# A nanobody against a bacterial dTTP/UTP pyrophosphatase

One aspartate stands out in this site: it lies on a strand, while most of the surface around it is loop and helix. It belongs to our target, the dTTP/UTP pyrophosphatase of Latilactobacillus sakei subsp. sakei, and a tyrosine of the starting nanobody hydrogen-bonds to it.

Target sequence: MFILASQSPRRQALLKRVVNDFEVQPAQIDEHETPLTAPGDYVQTLAQRKGEAVAVQYPTATILAADTAISFQGTLYGKPKDRQDAYEMLRQLSGQTHQVYTGLWLMKDGLVQQKVVQTDVTFWHLSTAEIEQYLDQNEYADKAGAYGIQGAGALLINKVNGDFYNVVGLPVSTVARMLQN

Starting nanobody: QVQLVESGGGLVQAGGSLRLSCAASGNLYSIKSVGWYRQTPGSQRELVATINAVGNNFAGNTNYVDSVKGRFTISGDNAKNTVYLQMSSLKPEDTAVYYCNLEQREIYGSGTYDYWGQGTQVTVSS

Co-folded model of the target and the binder:
């Protein structure tokens, strides 16, 4: 039995490229119990906590857990509170390079593998009008950094250095490699 | 947990100046803004000034209540995780307890958390 420890629809859709059949079992953890650390270490720790929480209930299953965060200038960025907060996030990221980190935790046959995947994303310099036009699409509210790379968010991005699917929500080729071990 | 420690309050004559400090410590991540509020007995806390964070820096937009514009300046020292309120041309009406507020974003939600200091007394005599 293969379990994805995530409610993310994007991760579910992406995982189907690698695994035909899997169950979804969201982890019940309090993320505030995880101390703030370097972004890669932070997402790795949260992925581990999510995977271990599911493993208590399904100790013989193959379990994949993941955690994704956006970092800019050493600070993790969350989802915007409202439209004005989304505008401010996009204004801050405008013309800058930020990082997307995903921590991966895989338990297979009782053995654990962990990896952190980093992708750098560079925005164009965005005018006020460009930011407002993107926000009018109503794609920002549920996404860290106030954008998603698919849909209208593609127009904000100048360059991606690293795994594109990491920015979508799951670095699927890395997952495939981990499963071959 | 986040801890905020205010300092710099005291007694000052009308027309004088004070500088308040707010030192932030603890598990700081995804800070949205830091601000100063004030309260007199029997009243609700009133916003005085805010400064937005940009990454790890207190260098974003500032906002002031009209009654302090041109007299008060909010600023930050990123190396010390400290936000200042420089108060000048003080009036007896500015007498209040001044509180530091830090608004921190949820990493995996869309809300925020507010943290408050214990407050520092400012008394402006005529």
């Amino acid at each position: 039995m293969f379990i994805l420890a995530s409610q993310s629809p994007r991760r579910q859709a992406l995982l189907k490229r690698v695994v035909n059949d899997f169950e979804v079992q969201p982890a019940q953890i309090d993320e505030h119990e995880t101390p703030l650390t370097a972004p890669g270490d932070y997402v790795q720790t949260l992925a581990q906590r999510k995977g271990e929480a599911v493993a208590v209930q399904y100790p013989t299953a193959t379990i994949l857990a993941a955690d994704t965060a956006i970092s800019f200038q050493g600070t993790l960025y969350g989802k915007p509170k409202d439209r004005q907060d989304a505008y401010e996030m996009l204004r801050q990221l405008s013309g800058q390079t930020h990082q997307v980190y995903t921590g991966l935790w895989l338990m297979k046959d009782g053995l654990v593998q962990q990896k952190v995947v980093q992708t750098d994303v560079t925005f164009w310099h965005l005018s006020t009008a460009e930011i407002e036009q993107y926000l009018d699409q109503n794609e920002y509210a549920d996404k860290a950094g106030a954008y998603g790379i698919q849909g209208a968010g593609a127009l904000l991005i100048n360059k991606v250095n690293g795994d594109f699917y990491n920015v979508v929500g799951l670095p699927v080729s890395t997952v495939a490699r981990m499963l071959q071990n | 947990q986040v801890q905020l420690v205010e300092s710099g309050g005291g007694l000052v004559q009308a027309g004088g100046s004070l500088r308040l400090s707010c030192a932030a410590s603890g598990n700081l991540y995804s800070i949205k803004s830091v601000g100063w509020y004030r309260q007199t007995p029997g009243s609700q806390r009133e916003l005085v000034a805010t400064i937005n964070a940009v990454g790890n820096n207190f260098a974003g937009n500032t906002n002031y209540v009209d009654s302090v514009k041109g007299r008060f300046t909010i600023s930050g020292d990123n190396a010390k995780n400290t936000v200042y309120l420089q108060m000048s041309s003080l009036k007896p009406e500015d007498t209040a307890v001044y509180y530091c507020n830090l608004e921190q974003r949820e990493i995996y939600g869309s809300g925020t958390y507010d943290y408050w200091g214990q407050g520092t007394q400012v008394t402006v005599s005529s």

Nothing here is measured; structures and binding effects alike are computed predictions. Numbering runs sequentially along each chain, without an antibody scheme. Each trial mutates the best design so far, called the template.

## CDR3 near the target's Lys81 and Asp85

Problem 1. Which better describes the variant with R105Q and G109Y, both in CDR3: a stronger binder than the template, or a weaker one?

Solution. A far weaker one, by prediction, with no reliable pose. The binder's Arg105 forms a salt bridge with the target's Asp85 and packs on Met89, while its Gly109 grazes the target's Lys79. Glutamine lacks the charge for that bridge, and tyrosine restricts a flexible backbone. Either could be responsible.

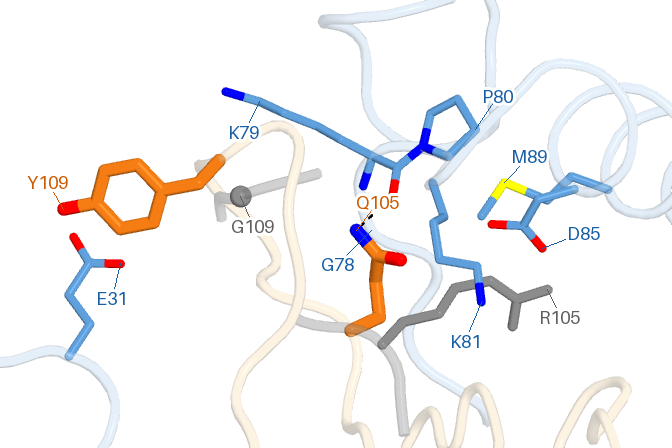
R105Q and G109Y near the target's Lys79, Asp85 and Met89, with old side chains gray, new ones orange and target residues blue. Throughout, dashed lines are the polar contacts of just the one model drawn; only those that persist from model to model count as bonds in the text.

Problem 2. What happens to binding when CDR3 carries T112Y?

Solution. Binding probably improves. Threonine and tyrosine both pack on the target's Lys81, but a ring plausibly offers more surface to the lysine's long hydrocarbon stem. The binder's Glu106 also gains a backbone-to-backbone hydrogen bond with the target's Lys79. T112Y enters the template.

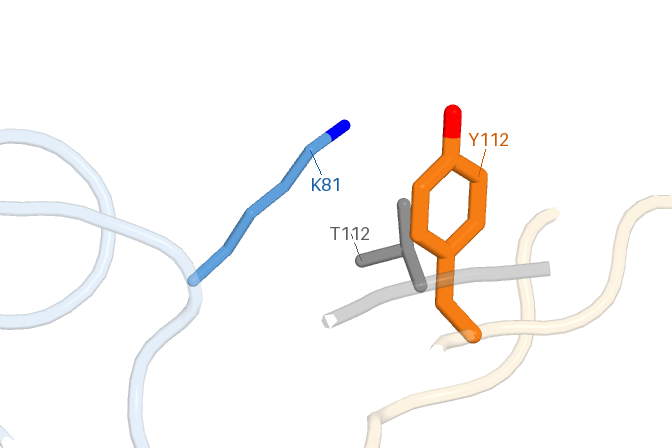
T112Y beside the target's Lys81.

## The target's Tyr42 and Asp67 patch and neighboring loops

Problem 3. How is binding affected by N56L in CDR2 with Y108W in CDR3?

Solution. Very negatively, the prediction says, and the complex cannot be placed with confidence. The template's Asn56 only brushes the target's Gln73 and Thr75. Its Tyr108 packs against the target's Glu31, Tyr42 and Asp67 and hydrogen-bonds to the Thr68 backbone. Tryptophan may be too broad here, or leucine too nonpolar for the loop.

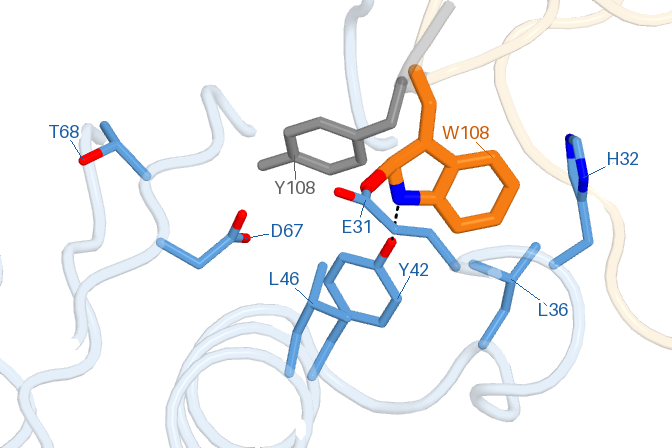
Y108W among the target's Glu31, Tyr42, Asp67 and Thr68.

Problem 4. Sort V54F in CDR2 with I107Y in CDR3 into one of three bins: stronger binder, weaker binder, or no change.

Solution. Weaker binder, by a wide predicted margin, and without a trustworthy pose. The binder's Val54 rests on the target's Gln92, and its Ile107 on a hydrophobic cluster of Leu36, Tyr42 and Leu76. Both mutations put rings where branched side chains already make contact, so crowding is plausible at either.

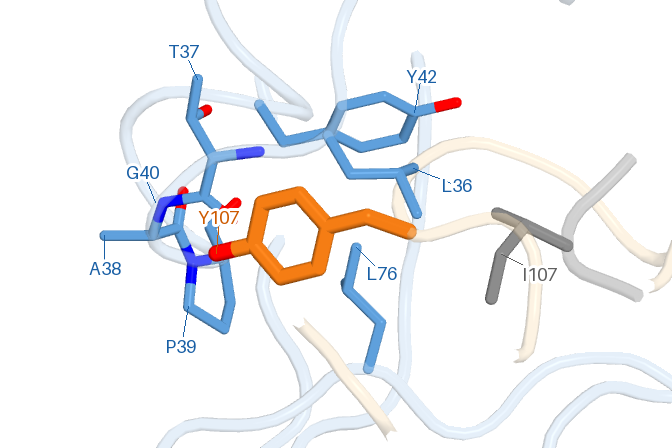
I107Y, laid onto the earlier design's pose, near the target's Leu36, Tyr42 and Leu76.

Problem 5. Would S30T in CDR1 with Y108H in CDR3 hurt the binder's grip?

Solution. Yes, it is expected to weaken binding greatly, and no dependable pose emerges. The binder's Ser30 lies lightly against the target's Leu36 and Leu76, where threonine adds a methyl group. Histidine shortens the side chain that reaches the target's Thr68 backbone. We cannot separate the two effects.

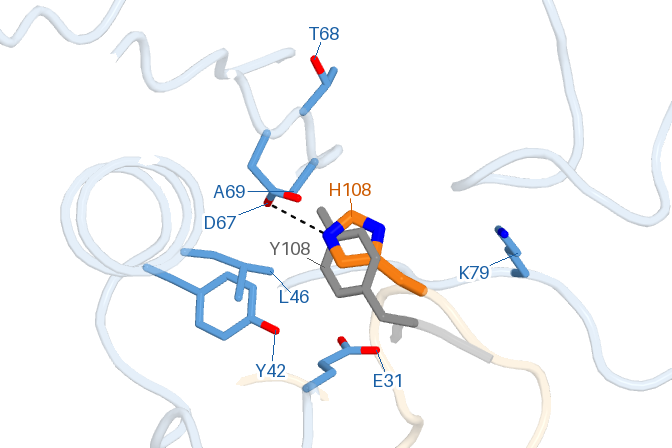
Y108H near the target's Glu31, Tyr42, Asp67 and Thr68.

Problem 6. Which better describes the variant with N56H and Y108A: stronger than the template, or weaker?

Solution. Neither; it is predicted to bind about equivalently. The binder's His56 packs on the target's Thr75, which asparagine only skims. Alanine gives up the packing and hydrogen bond of Tyr108, and just reaches the target's Glu31, Tyr42 and Leu46. A gain may offset a loss, or the ring may matter less than its contacts suggest. The template stays.

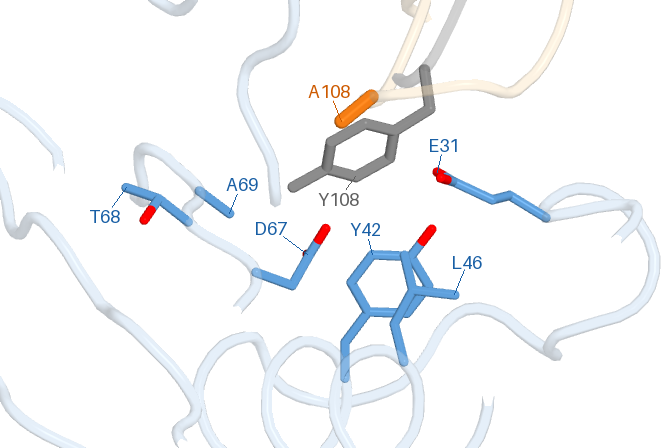
Y108A facing the target's Glu31, Tyr42 and Leu46.

## The target's Leu36, Leu76 and Gln92

Problem 7. What happens to binding with S30Y in CDR1 and S110L in CDR3?

Solution. Binding probably deteriorates sharply, and the binder's placement becomes uncertain. Both serines make only glancing contact, Ser30 with the target's Leu36 and Leu76, and Ser110 with its His32. Yet light contact need not mean there is room for a larger side chain.

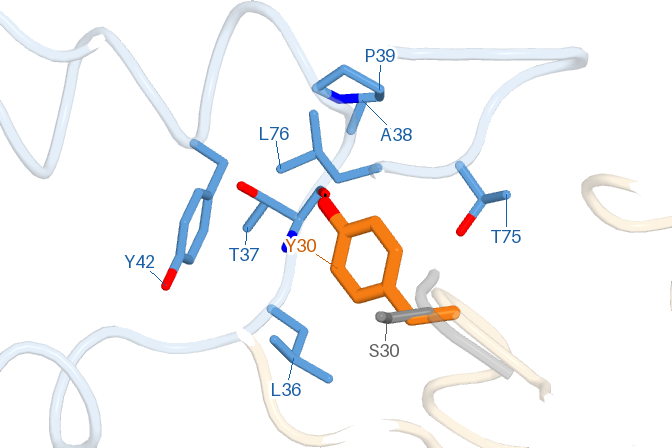
S30Y near the target's Leu36, Thr75 and Leu76.

Problem 8. How is binding affected by L28T in CDR1 with V54F in CDR2?

Solution. Very negatively in the model, which settles on no convincing pose. The binder's Leu28 hardly meets the target's Thr75, whereas its Val54 packs on the target's Gln92. V54F has now appeared in two large setbacks, suggesting a poor fit against that helix, though it has company both times.

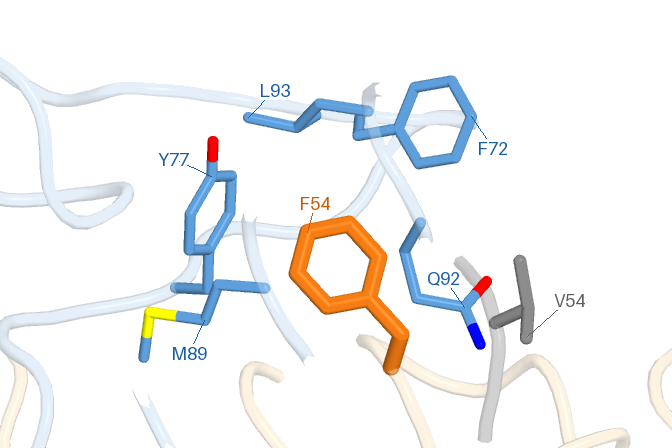
V54F near the target's Phe72, Tyr77 and Gln92.

Problem 9. Sort S30H, alone in CDR1, into stronger binder, weaker binder, or no change.

Solution. A much weaker binder, as computed, again lacking a credible pose. This time one mutation accounts for the result. Threonine, tyrosine and histidine are all larger than serine, so a tight space beside the target's Leu36 and Leu76 would fit every variant at this position.

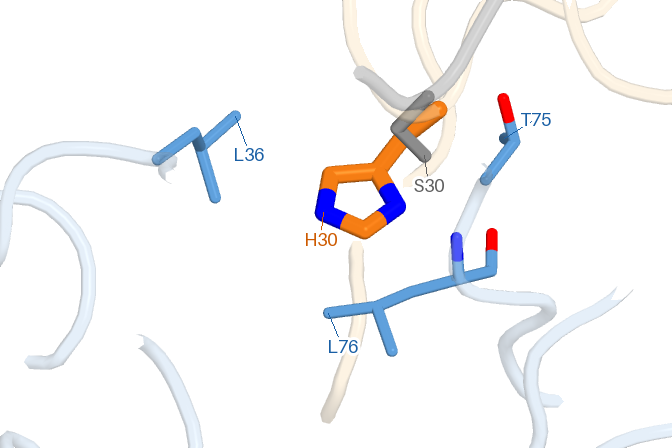
S30H beside the target's Leu36, Thr75 and Leu76.

## CDR3 at the target's Glu31, His32 and Tyr42

Problem 10. Would Y108V with Y113N, both in CDR3, hurt the binder's grip?

Solution. Yes, it is predicted to weaken binding. The binder's Val108 packs on the target's Glu31 and His32, abandoning tyrosine's contacts with Tyr42, Asp67 and Thr68. Its Tyr113 packs on and hydrogen-bonds to the target's His32, but Asn113 makes no lasting contact. The backbone bond from the binder's Glu106 also goes. Its Ser110 newly packs on the target's Lys79 and its Tyr112 hydrogen-bonds to Asp85, apparently without compensating.

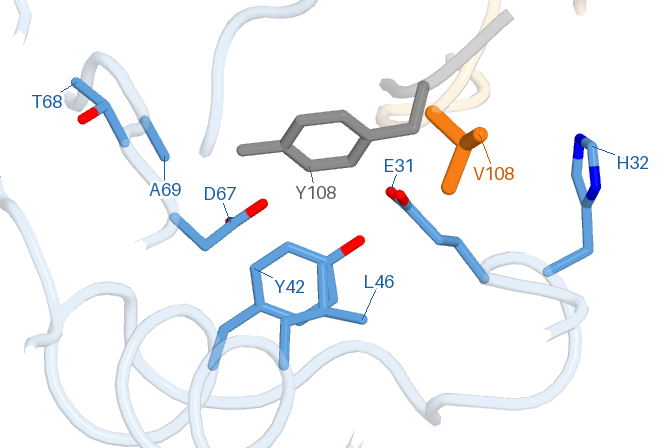
Y108V near the target's Glu31, His32, Tyr42 and Asp67.

Problem 11. Which better describes the variant with I107V and Y108H in CDR3: stronger than the template, or weaker?

Solution. Stronger, by prediction. Valine keeps isoleucine's contacts with the target's Leu36, Tyr42 and Leu76. Histidine keeps tyrosine's packing, adds the target's Leu46, and hydrogen-bonds to the Asp67 side chain instead of the Thr68 backbone, a natural pairing of imidazole and carboxylate. The binder's Tyr112 gains a hydrogen bond to the target's Asp85, while its Glu106 loses the bond to Lys79.

Both mutations enter the template, with neither isolated. In hindsight, S30T becomes the likelier culprit in trial 5.

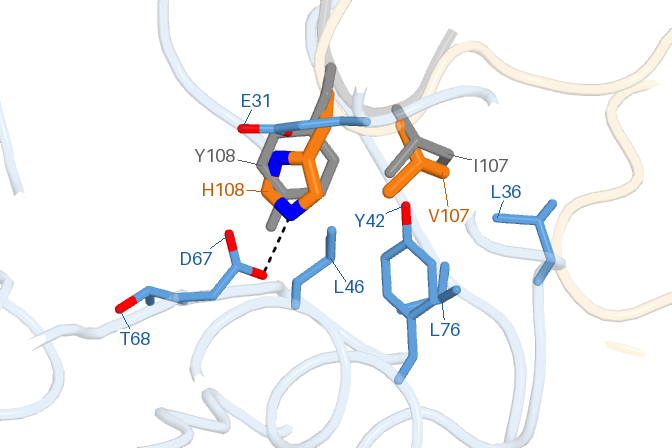
I107V and Y108H among the target's Leu36, Tyr42, Leu46, Asp67 and Leu76.

## The target's Asp85 helix and Thr34 loop

Problem 12. What happens to binding with V54I in CDR2 and R105Y in CDR3?

Solution. Binding probably deteriorates badly. The binder's Ile54 leaves the target's Gln92 and only skims Gln73. Its Tyr105 keeps arginine's packing on the target's Met89 but loses Tyr77 and the salt bridge to Asp85. Its His108 also slips off the target's Tyr42. Both neutral replacements of Arg105 accompany large losses, suggesting that the charge matters, though neither is tested alone.

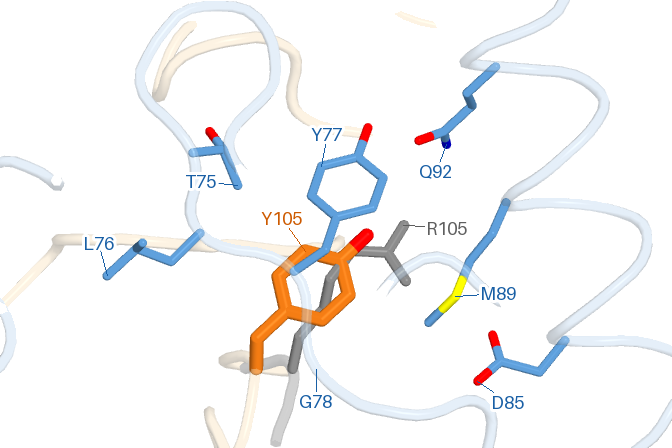
R105Y near the target's Tyr77, Asp85 and Met89.

Problem 13. How is binding affected by N27W in CDR1 with H108N in CDR3?

Solution. Negatively, and the predicted drop is large. The binder's Trp27 packs on the target's Pro35, where asparagine rests on Leu36. Its Asn108 hydrogen-bonds to the target's Glu31 and Tyr42 but gives up Leu46 and Asp67, and its Arg105 leaves the target's Tyr77. New hydrogen bonds do not guarantee a better design.

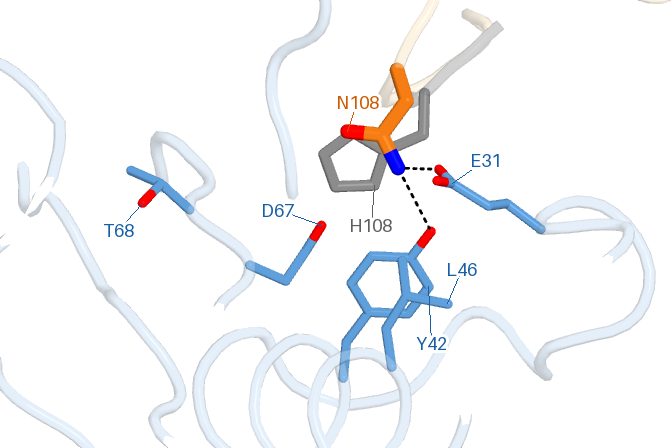
H108N among the target's Glu31, Tyr42, Leu46 and Asp67.

Problem 14. Sort Y29R, alone in CDR1, into stronger binder, weaker binder, or no change.

Solution. Weaker binder, as modelled. The binder's Tyr29 lies across the target's Leu36, Thr37 and Ala38, and its backbone hydrogen-bonds to that of Leu76. Arginine instead packs on Leu36 and Tyr42 and hydrogen-bonds to Tyr42 and the Thr34 backbone.

The binder's His108 gains a backbone bond to the target's Lys79, but its Gly55 and Asn56 lose their bonds to the target's Tyr77 and Gln73, and its Arg105 comes off Tyr77. The tyrosine ring may help position the whole binder.

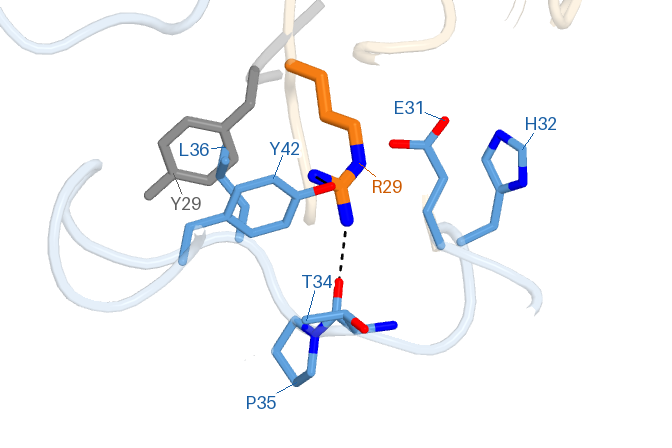
Y29R, with the old binder laid onto the new pose, near the target's Thr34, Leu36 and Tyr42.

Problem 15. Would E106Y with Y113H, both in CDR3, hurt the binder's grip?

Solution. No, it is expected to improve it. In this template, Glu106 makes a backbone bond with the target's Gly78; Tyr106 instead packs on Lys79, another ring against a lysine. Neither residue at binder position 113 holds a steady contact, so the contacts do not explain its role.

The binder's Gly109 and Ser110 gain hydrogen bonds to the target's Thr34 backbone. Its His108 trades packing on the target's Glu31 and Tyr42 for a backbone bond to Tyr42, and its Tyr112 loses the bond to Asp85. The benefit may come from this resettling of the loop. Both mutations are kept.

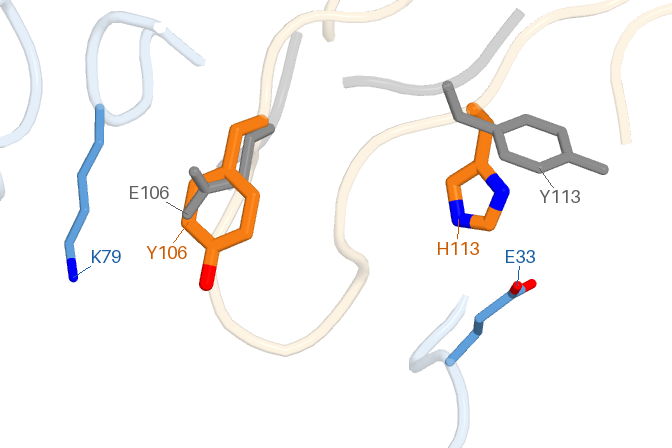
E106Y and Y113H with the target's Glu33 and Lys79.

## The whole interface

The best design carries E106Y, I107V, Y108H, T112Y and Y113H, all in CDR3. It is predicted to bind far better than the start, with moderate confidence in its interface.

Final nanobody: QVQLVESGGGLVQAGGSLRLSCAASGNLYSIKSVGWYRQTPGSQRELVATINAVGNNFAGNTNYVDSVKGRFTISGDNAKNTVYLQMSSLKPEDTAVYYCNLEQRYVHGSGYHDYWGQGTQVTVSS

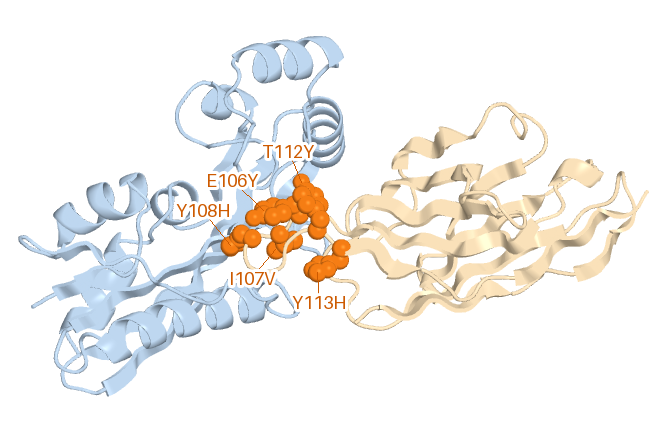
The final complex, with the target pale blue, the binder pale orange and the side chains that differ from the start as orange spheres.

So what does this target want? The predictions favor a compact hydrophobic side chain at binder position 107, against the target's Leu36, Tyr42 and Leu76. In CDR1 they favor the ring of Tyr29 along that same Leu36, and a small Ser30 that hydrogen-bonds to the target's Leu76 backbone. Along the target's helix, they favor keeping the binder's Arg105 and Lys32, both salt-bridged to Asp85, and its Val54 on Gln92.

Tyrosine is favored at binder position 112 on its own, and at 106 together with His113. Histidine at 108 is favored together with Val107, although its bond to the target's Asp67 does not persist in the final model.

The predictions argue most directly against histidine at binder position 30 and arginine at 29. Paired mutations also caution against other enlargements at 30, extra bulk at 54 or 107, and removing the positive charge at 105.